# Designing a minibinder against a bacterial cold-shock protein

How can a helix cover exposed aromatic rings while also accommodating the charged groups around them? That is the problem posed by this target, a bacterial member of the cold-shock DNA-binding protein family. Its strands display a tryptophan and several phenylalanines, bordered by lysines, an arginine and an aspartate.

Target sequence: MWFTAVNDTRQKIRRAPASNKEYTVAQGTVKWFNAEKGFGFIAVDGGQDVFVHYTAIQMEGYKTLDQNQRVEFEIVQGQKGPQADAVRPLSS

Starting binder, 86 residues: SEEEKRRRAIEIIERIERAIGNVRNAINVIERSLRDLKEGVEEGTEEGKEKAEEAIETIEIQLEGLEHLDKELKELTEELKEVINQ

Backbone model:
């Protein structure tokens, strides 16, 4: 790799603060993730799509998700509605 | 078989219905964010400006989500036509 992922232009779109500390643990499938802008949506198993900001992704290095990736996460209530937090690959 | 075609069509229709629900959710968020934008601008304070900026960001996120939902609905509609016309 002759380049790195340290050029992070994704700071323009900010993560909304959580409205409270309550959360629901869920599983789902990444519908799409815009790695350049640092956000996307997850199709929640049995539920409606949920917003995910790259700062909610638990991984080392450049935080990103792939289309159709299976993930485990928490649904928290943000000031602009539900959002994913503590997103990690679903272990099997 | 005709039963398999009907089952697949029902599954596609359910996916269309879920996508339509996601469109409603995006519209609702945009409507709330437009109210926040107006309120933030009317305050005329630094806090009001920050509120307006956050509202604009939220609207931009939802508009990108709507572009993806539009593509998804077009693809599902074509898939349904193919199943019906087998």
């Amino acid at each position: 790799m002759w380049f790195t992922a340290v050029n992070d232009t994704r700071q323009k779109i900010r993560r909304a603060p959580a409205s409270n500390k309550e959360y629901t643990v869920a599983q789902g499938t990444v519908k799409w993730f815009n790695a350049e802008k640092g956000f996307g949506f997850i199709a929640v198993d049995g539920g409606q799509d949920v917003f995910v900001h790259y700062t909610a992704i638990q991984m080392e290095g450049y935080k990103t998700l792939d289309q159709n990736q299976r993930v485990e996460f928490e649904i928290v209530q943000g000031q602009k509605g539900p959002q994913a937090d503590a997103v990690r690959p679903l272990s099997s | 078989s005709e039963e398999e075609k009907r089952r697949r069509a029902i599954e596609i229709i359910e996916r269309i219905e879920r996508a339509i629900g996601n469109v409603r959710n995006a519209i609702n968020v945009i409507e709330r964010s437009l109210r926040d934008l107006k309120e933030g601008v009317e305050e005329g304070t630094e806090e009001g400006k920050e509120k307006a900026e956050e509202a604009i960001e939220t609207i931009e996120i939802q508009l990108e989500g709507l572009e993806h939902l539009d593509k998804e609905l077009k693809e599902l509609t074509e898939e349904l036509k193919e199943v019906i016309n087998q």

The binder's second helix lays I61 against target I13, F39, F41 and F51, and E64 and H68 against target W32. Its first helix contributes N22. Every structure here, like every gain or loss in binding, is a computational estimate and has not been measured. Each mutant is compared with the parent sequence, meaning the best design so far.

1. Would N22S with H68W loosen or tighten the binder's hold on the target? They loosen it greatly, the prediction says. In the parent, binder N22 hydrogen-bonds to target D49 and binder H68 rests on target W32. Serine may be too short to keep those bonds, but the mutant has no reliable pose to show which mutation matters.

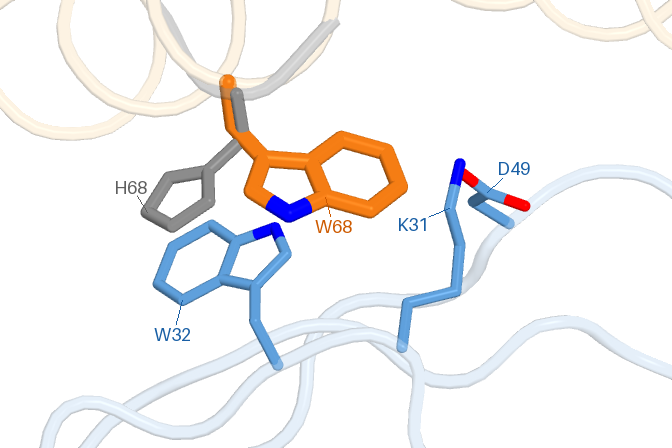
H68W, overlaid on the parent's pose near target K31, W32 and D49, with the old side chain gray, the new one orange and target residues blue. Throughout, dashed lines are the polar contacts of just the one model drawn; only those that persist from model to model count as bonds in the text.

2. If E57K and E72R were the only differences, would binding stay the same? No, it is predicted to fall sharply. The binder's glutamates form salt bridges with target R14 and K31, respectively. Reversing both charges probably turns attraction into repulsion, and no convincing complex emerges.

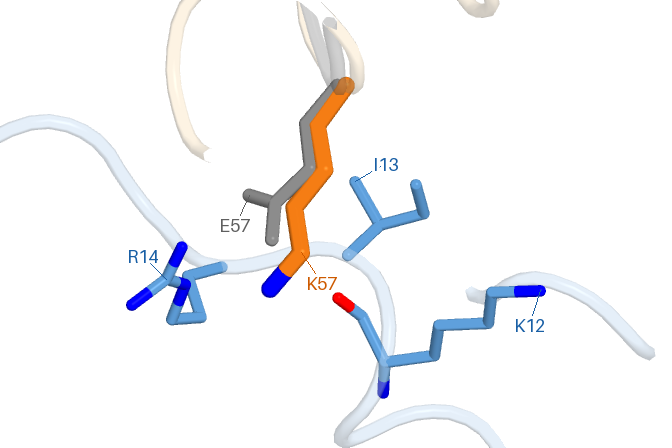
E57K, overlaid on the parent's pose near target K12, I13 and R14.

3. Is I61M with E72Q an improvement or a regression? A large predicted regression, with no dependable pose. Flexible methionine may fit the target's phenylalanines less well than isoleucine, while neutral glutamine cannot keep the salt bridge to target K31.

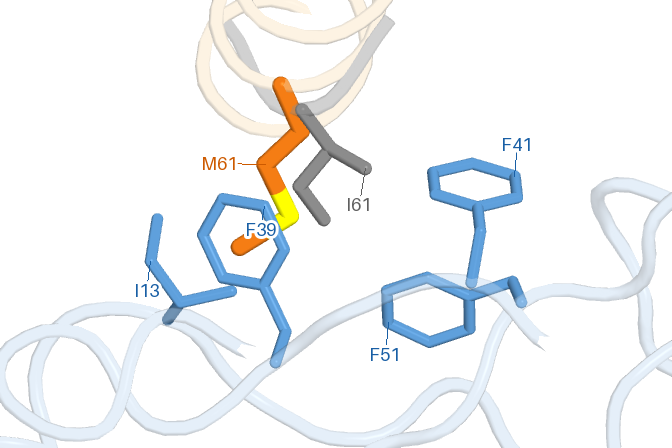
I61M, overlaid on the parent's pose near target I13, F39, F41 and F51.

4. What happens with E57D and E64W? Predicted binding drops steeply, and the binder's placement becomes uncertain. Aspartate shortens the reach toward target R14, and tryptophan removes the carboxylate that engages target N34 and K37. Either could be costly.

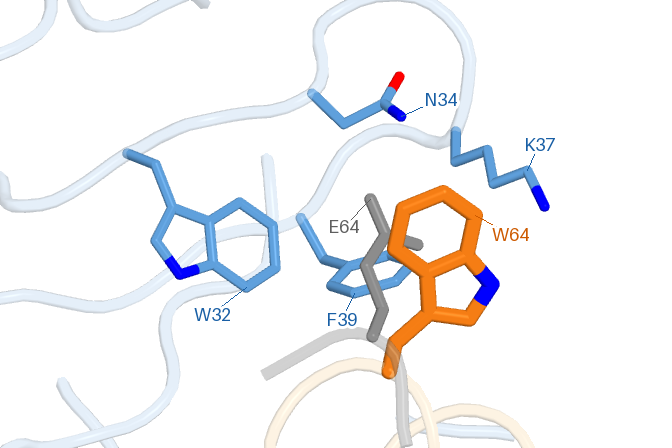
E64W beside target W32, N34, K37 and F39.

5. Would N22Q with E60K help or hurt? It is predicted to hurt badly, leaving no clear pose. Glutamine's extra carbon may misalign the hydrogen bonds to target D49. Binder E60 only grazes target I13, but lysine adds positive charge near an already basic surface.

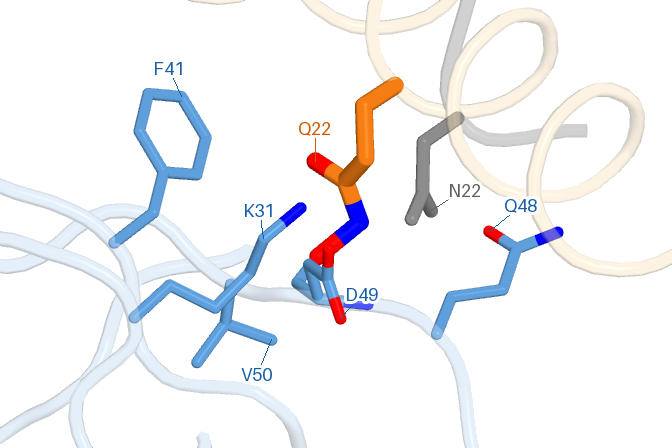
N22Q beside target K31, F41, Q48, D49 and V50.

6. Would binding hold steady with E57I and H68D? No, a large decrease is predicted. Isoleucine cannot form the salt bridge to target R14, and aspartate is probably a poor replacement for a ring against target W32. The new contacts cannot be assigned with confidence.

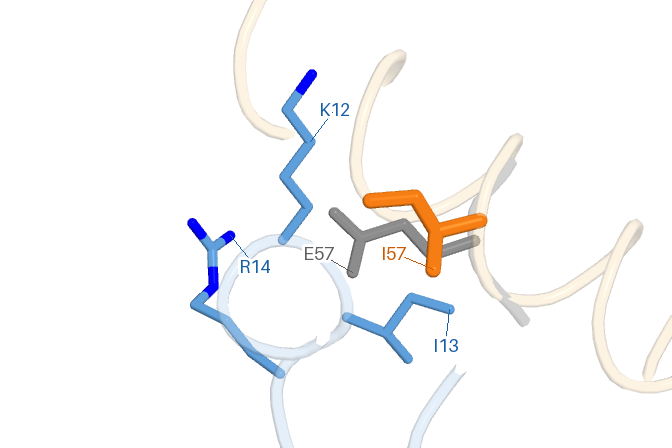
E57I beside target K12, I13 and R14.

7. Is R18H with Q62L a step forward or back? A long step back in predicted binding, without a trustworthy pose. Binder R18 only brushes target Q48, as binder Q62 does target F41, so the contacts do not explain the loss.

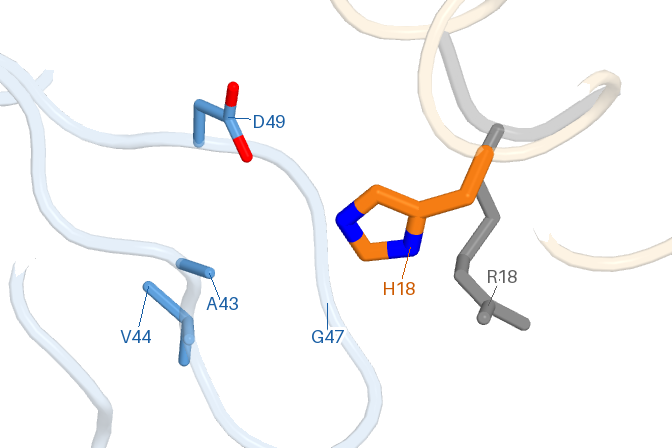
R18H, overlaid on the parent's pose near target A43, V44, G47 and D49.

8. What do H68V and L69H do to binding? They weaken it greatly in the prediction, and the pose is unresolved. Valine offers target W32 less surface than histidine does. Binder L69 hardly meets target K31 and D49, though a polar replacement might disturb the binder's own packing.

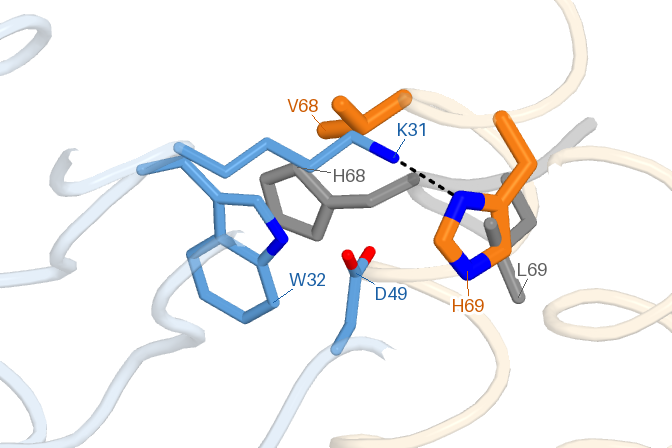
H68V and L69H beside target K31, W32 and D49.

9. Would I61F with H68V bind more strongly or more weakly? Far more weakly, as modelled, with no settled placement. Phenylalanine may be too bulky for isoleucine's seat among the target's rings, but H68V again removes the ring facing target W32, so the cause is ambiguous.

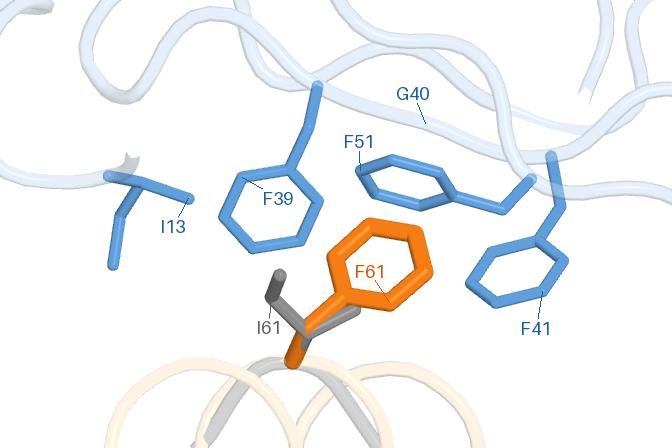
I61F, overlaid on the parent's pose near target I13, F39, G40, F41 and F51.

10. If only N22Q and E53G were introduced, would binding be unchanged? No, computed binding falls heavily and no reliable complex forms. The hydrogen bonds to target D49 are again at risk. Binder E53 scarcely reaches target R14, but glycine could destabilize its helix.

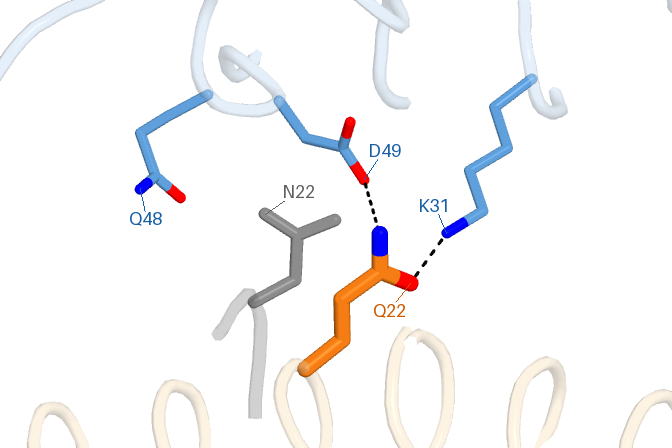
N22Q beside target K31, Q48 and D49.

11. Is D36G with E53R an improvement or a regression? A predicted regression. Binder position 36 has no stable target contact before or after, and position 53 loses its faint touch on target R14. The binder shifts, perhaps through helix flexibility or charge repulsion. Its N22 loses the hydrogen bond to the target's D49 backbone, its E50 the salt bridge to target R14, and its E57 the contact with target I13.

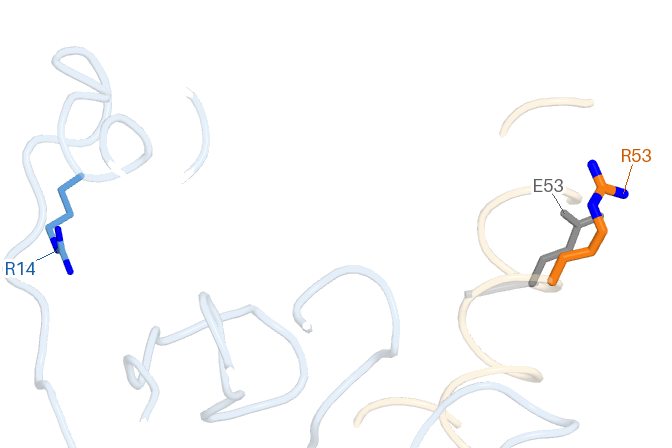
E53R beside target R14.

12. What happens when G65E and H68W go in together? Predicted binding rises greatly, and this mutant becomes the parent sequence. Where glycine hardly reaches the target, binder E65 lies against target W32 and F41, hydrogen-bonds to W32 and forms a salt bridge with K31. Binder W68 covers target W32 and extends to Q67. Together these gains appear to outweigh the like charge of target D49 near binder E65, the loss of binder E50's bridge to target R14, and the separation of binder E57 and I61 from target I13. H68W also appears in mutant 1, so its outcome depends on what accompanies it.

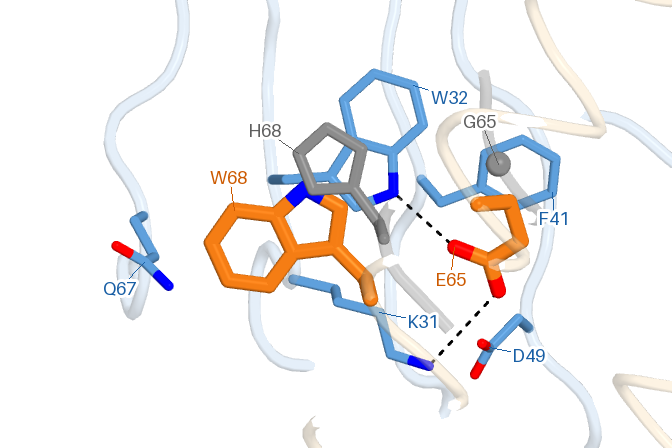
G65E and H68W beside target K31, W32, F41, D49 and Q67.

13. Would R18Y with E50R strengthen or weaken binding? It is predicted to weaken it severely. Binder Y18 settles against target G46 and G47, which arginine only skims, and position 50 has no lasting contact either way. The contacts leave this unexplained, though the charge reversal might act at a distance.

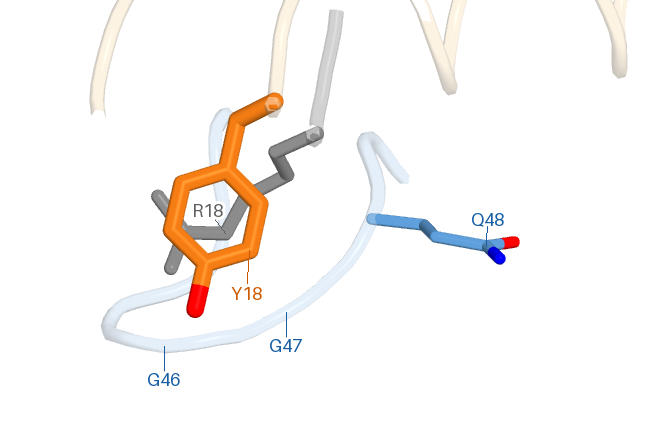
R18Y beside target G46, G47 and Q48.

14. Would binding remain the same with E50Y and I61E? No, it plunges in the prediction, and no credible pose remains. Binder E50 has no steady partner to lose, but I61 sits on target F39, F41 and F51, where burying a carboxylate is probably expensive.

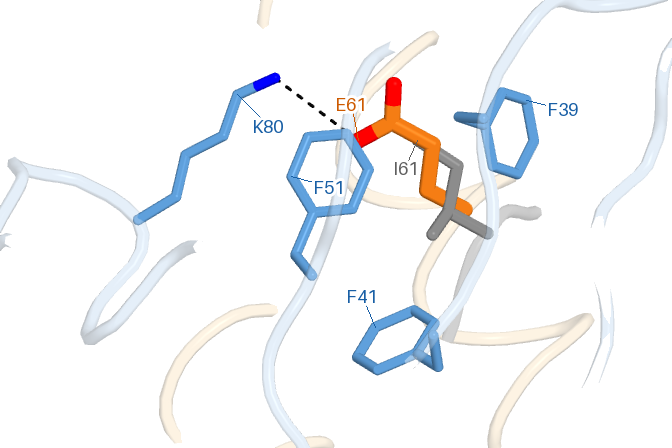
I61E beside target F39, F41, F51 and K80.

15. Is D36E with Q62Y a gain or a loss? A predicted gain, and both mutations join the parent sequence. Binder E36, one carbon longer than the unpaired aspartate, forms a salt bridge with target K80. Binder Y62 presses against target F41, which glutamine only grazes. Binder E57 and I61 also regain contact with target I13. Either mutation, or both, could be responsible.

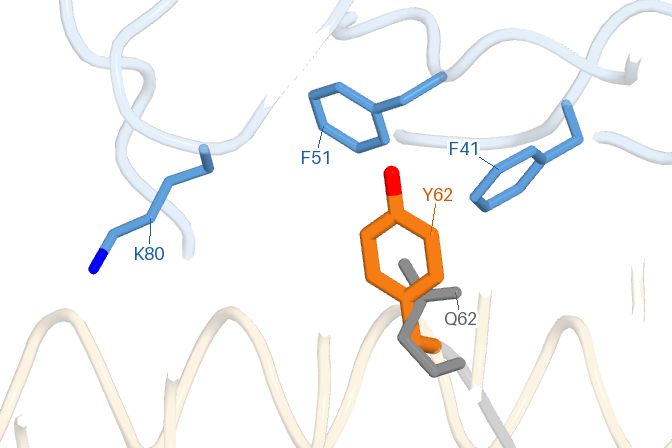
Q62Y beside target F41, F51 and K80.

16. What follows from V29L and E64K? Predicted binding decreases. Binder L29 gains a contact with target K80, and binder R32 a hydrogen bond to the backbone of target Q79. However, binder K64 stays against target W32 without the hydrogen bond to N34, and binder I61 leaves target I13. The losses seem to dominate.

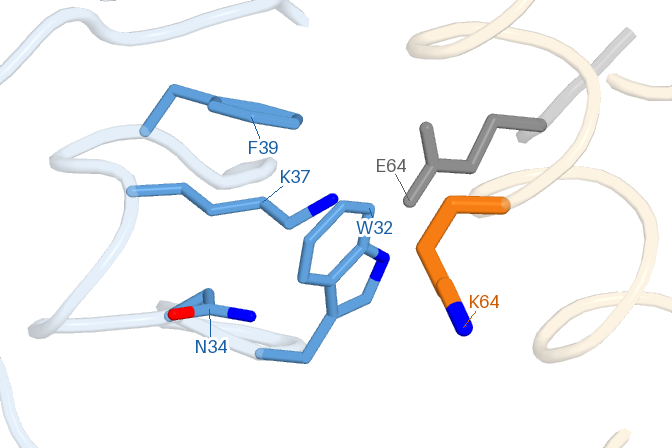
E64K beside target W32, N34, K37 and F39.

17. Would E53K with E64Q give a weaker binder or a stronger one? A weaker one, by prediction. Binder Q64 keeps its contacts with target W32 and N34 and adds F39. But position 53 no longer brushes target R14, and binder E57 and I61 slip off target I13. Removing two negative charges near a basic surface may be the underlying cost.

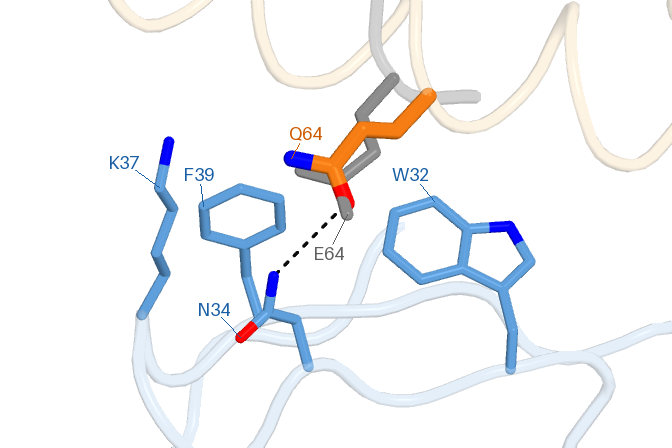
E64Q beside target W32, N34, K37 and F39.

The best design is mutant 15, carrying D36E, Q62Y, G65E and H68W. It is predicted to bind far better than the start, with a confidently modelled interface.

Final sequence: SEEEKRRRAIEIIERIERAIGNVRNAINVIERSLRELKEGVEEGTEEGKEKAEEAIETIEIYLEELEWLDKELKELTEELKEVINQ

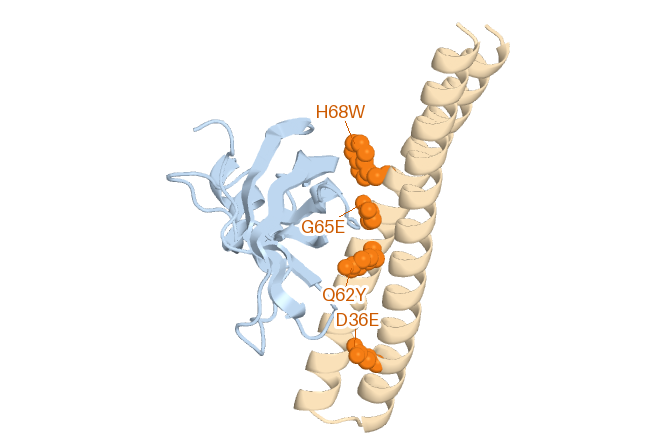
The final complex, with the target pale blue, the binder pale orange and side chains that differ from the start as orange spheres.

What does this target want from a binder? The predictions favor covering its aromatic patch with isoleucine at binder position 61, tyrosine at 62 and tryptophan at 68. Around that center they favor glutamates: binder E36 for target K80, E57 for target R14, E64 for target N34, and E65 and E72 for target K31. Asparagine at binder position 22 supplies hydrogen bonds to target D49.

Because the mutations come in pairs, each single-position preference is an inference. Within that limit, the predictions argue against replacing binder I61 or N22, putting small side chains at 68, introducing glycine into the helices, or swapping the second helix's glutamates for lysine or arginine.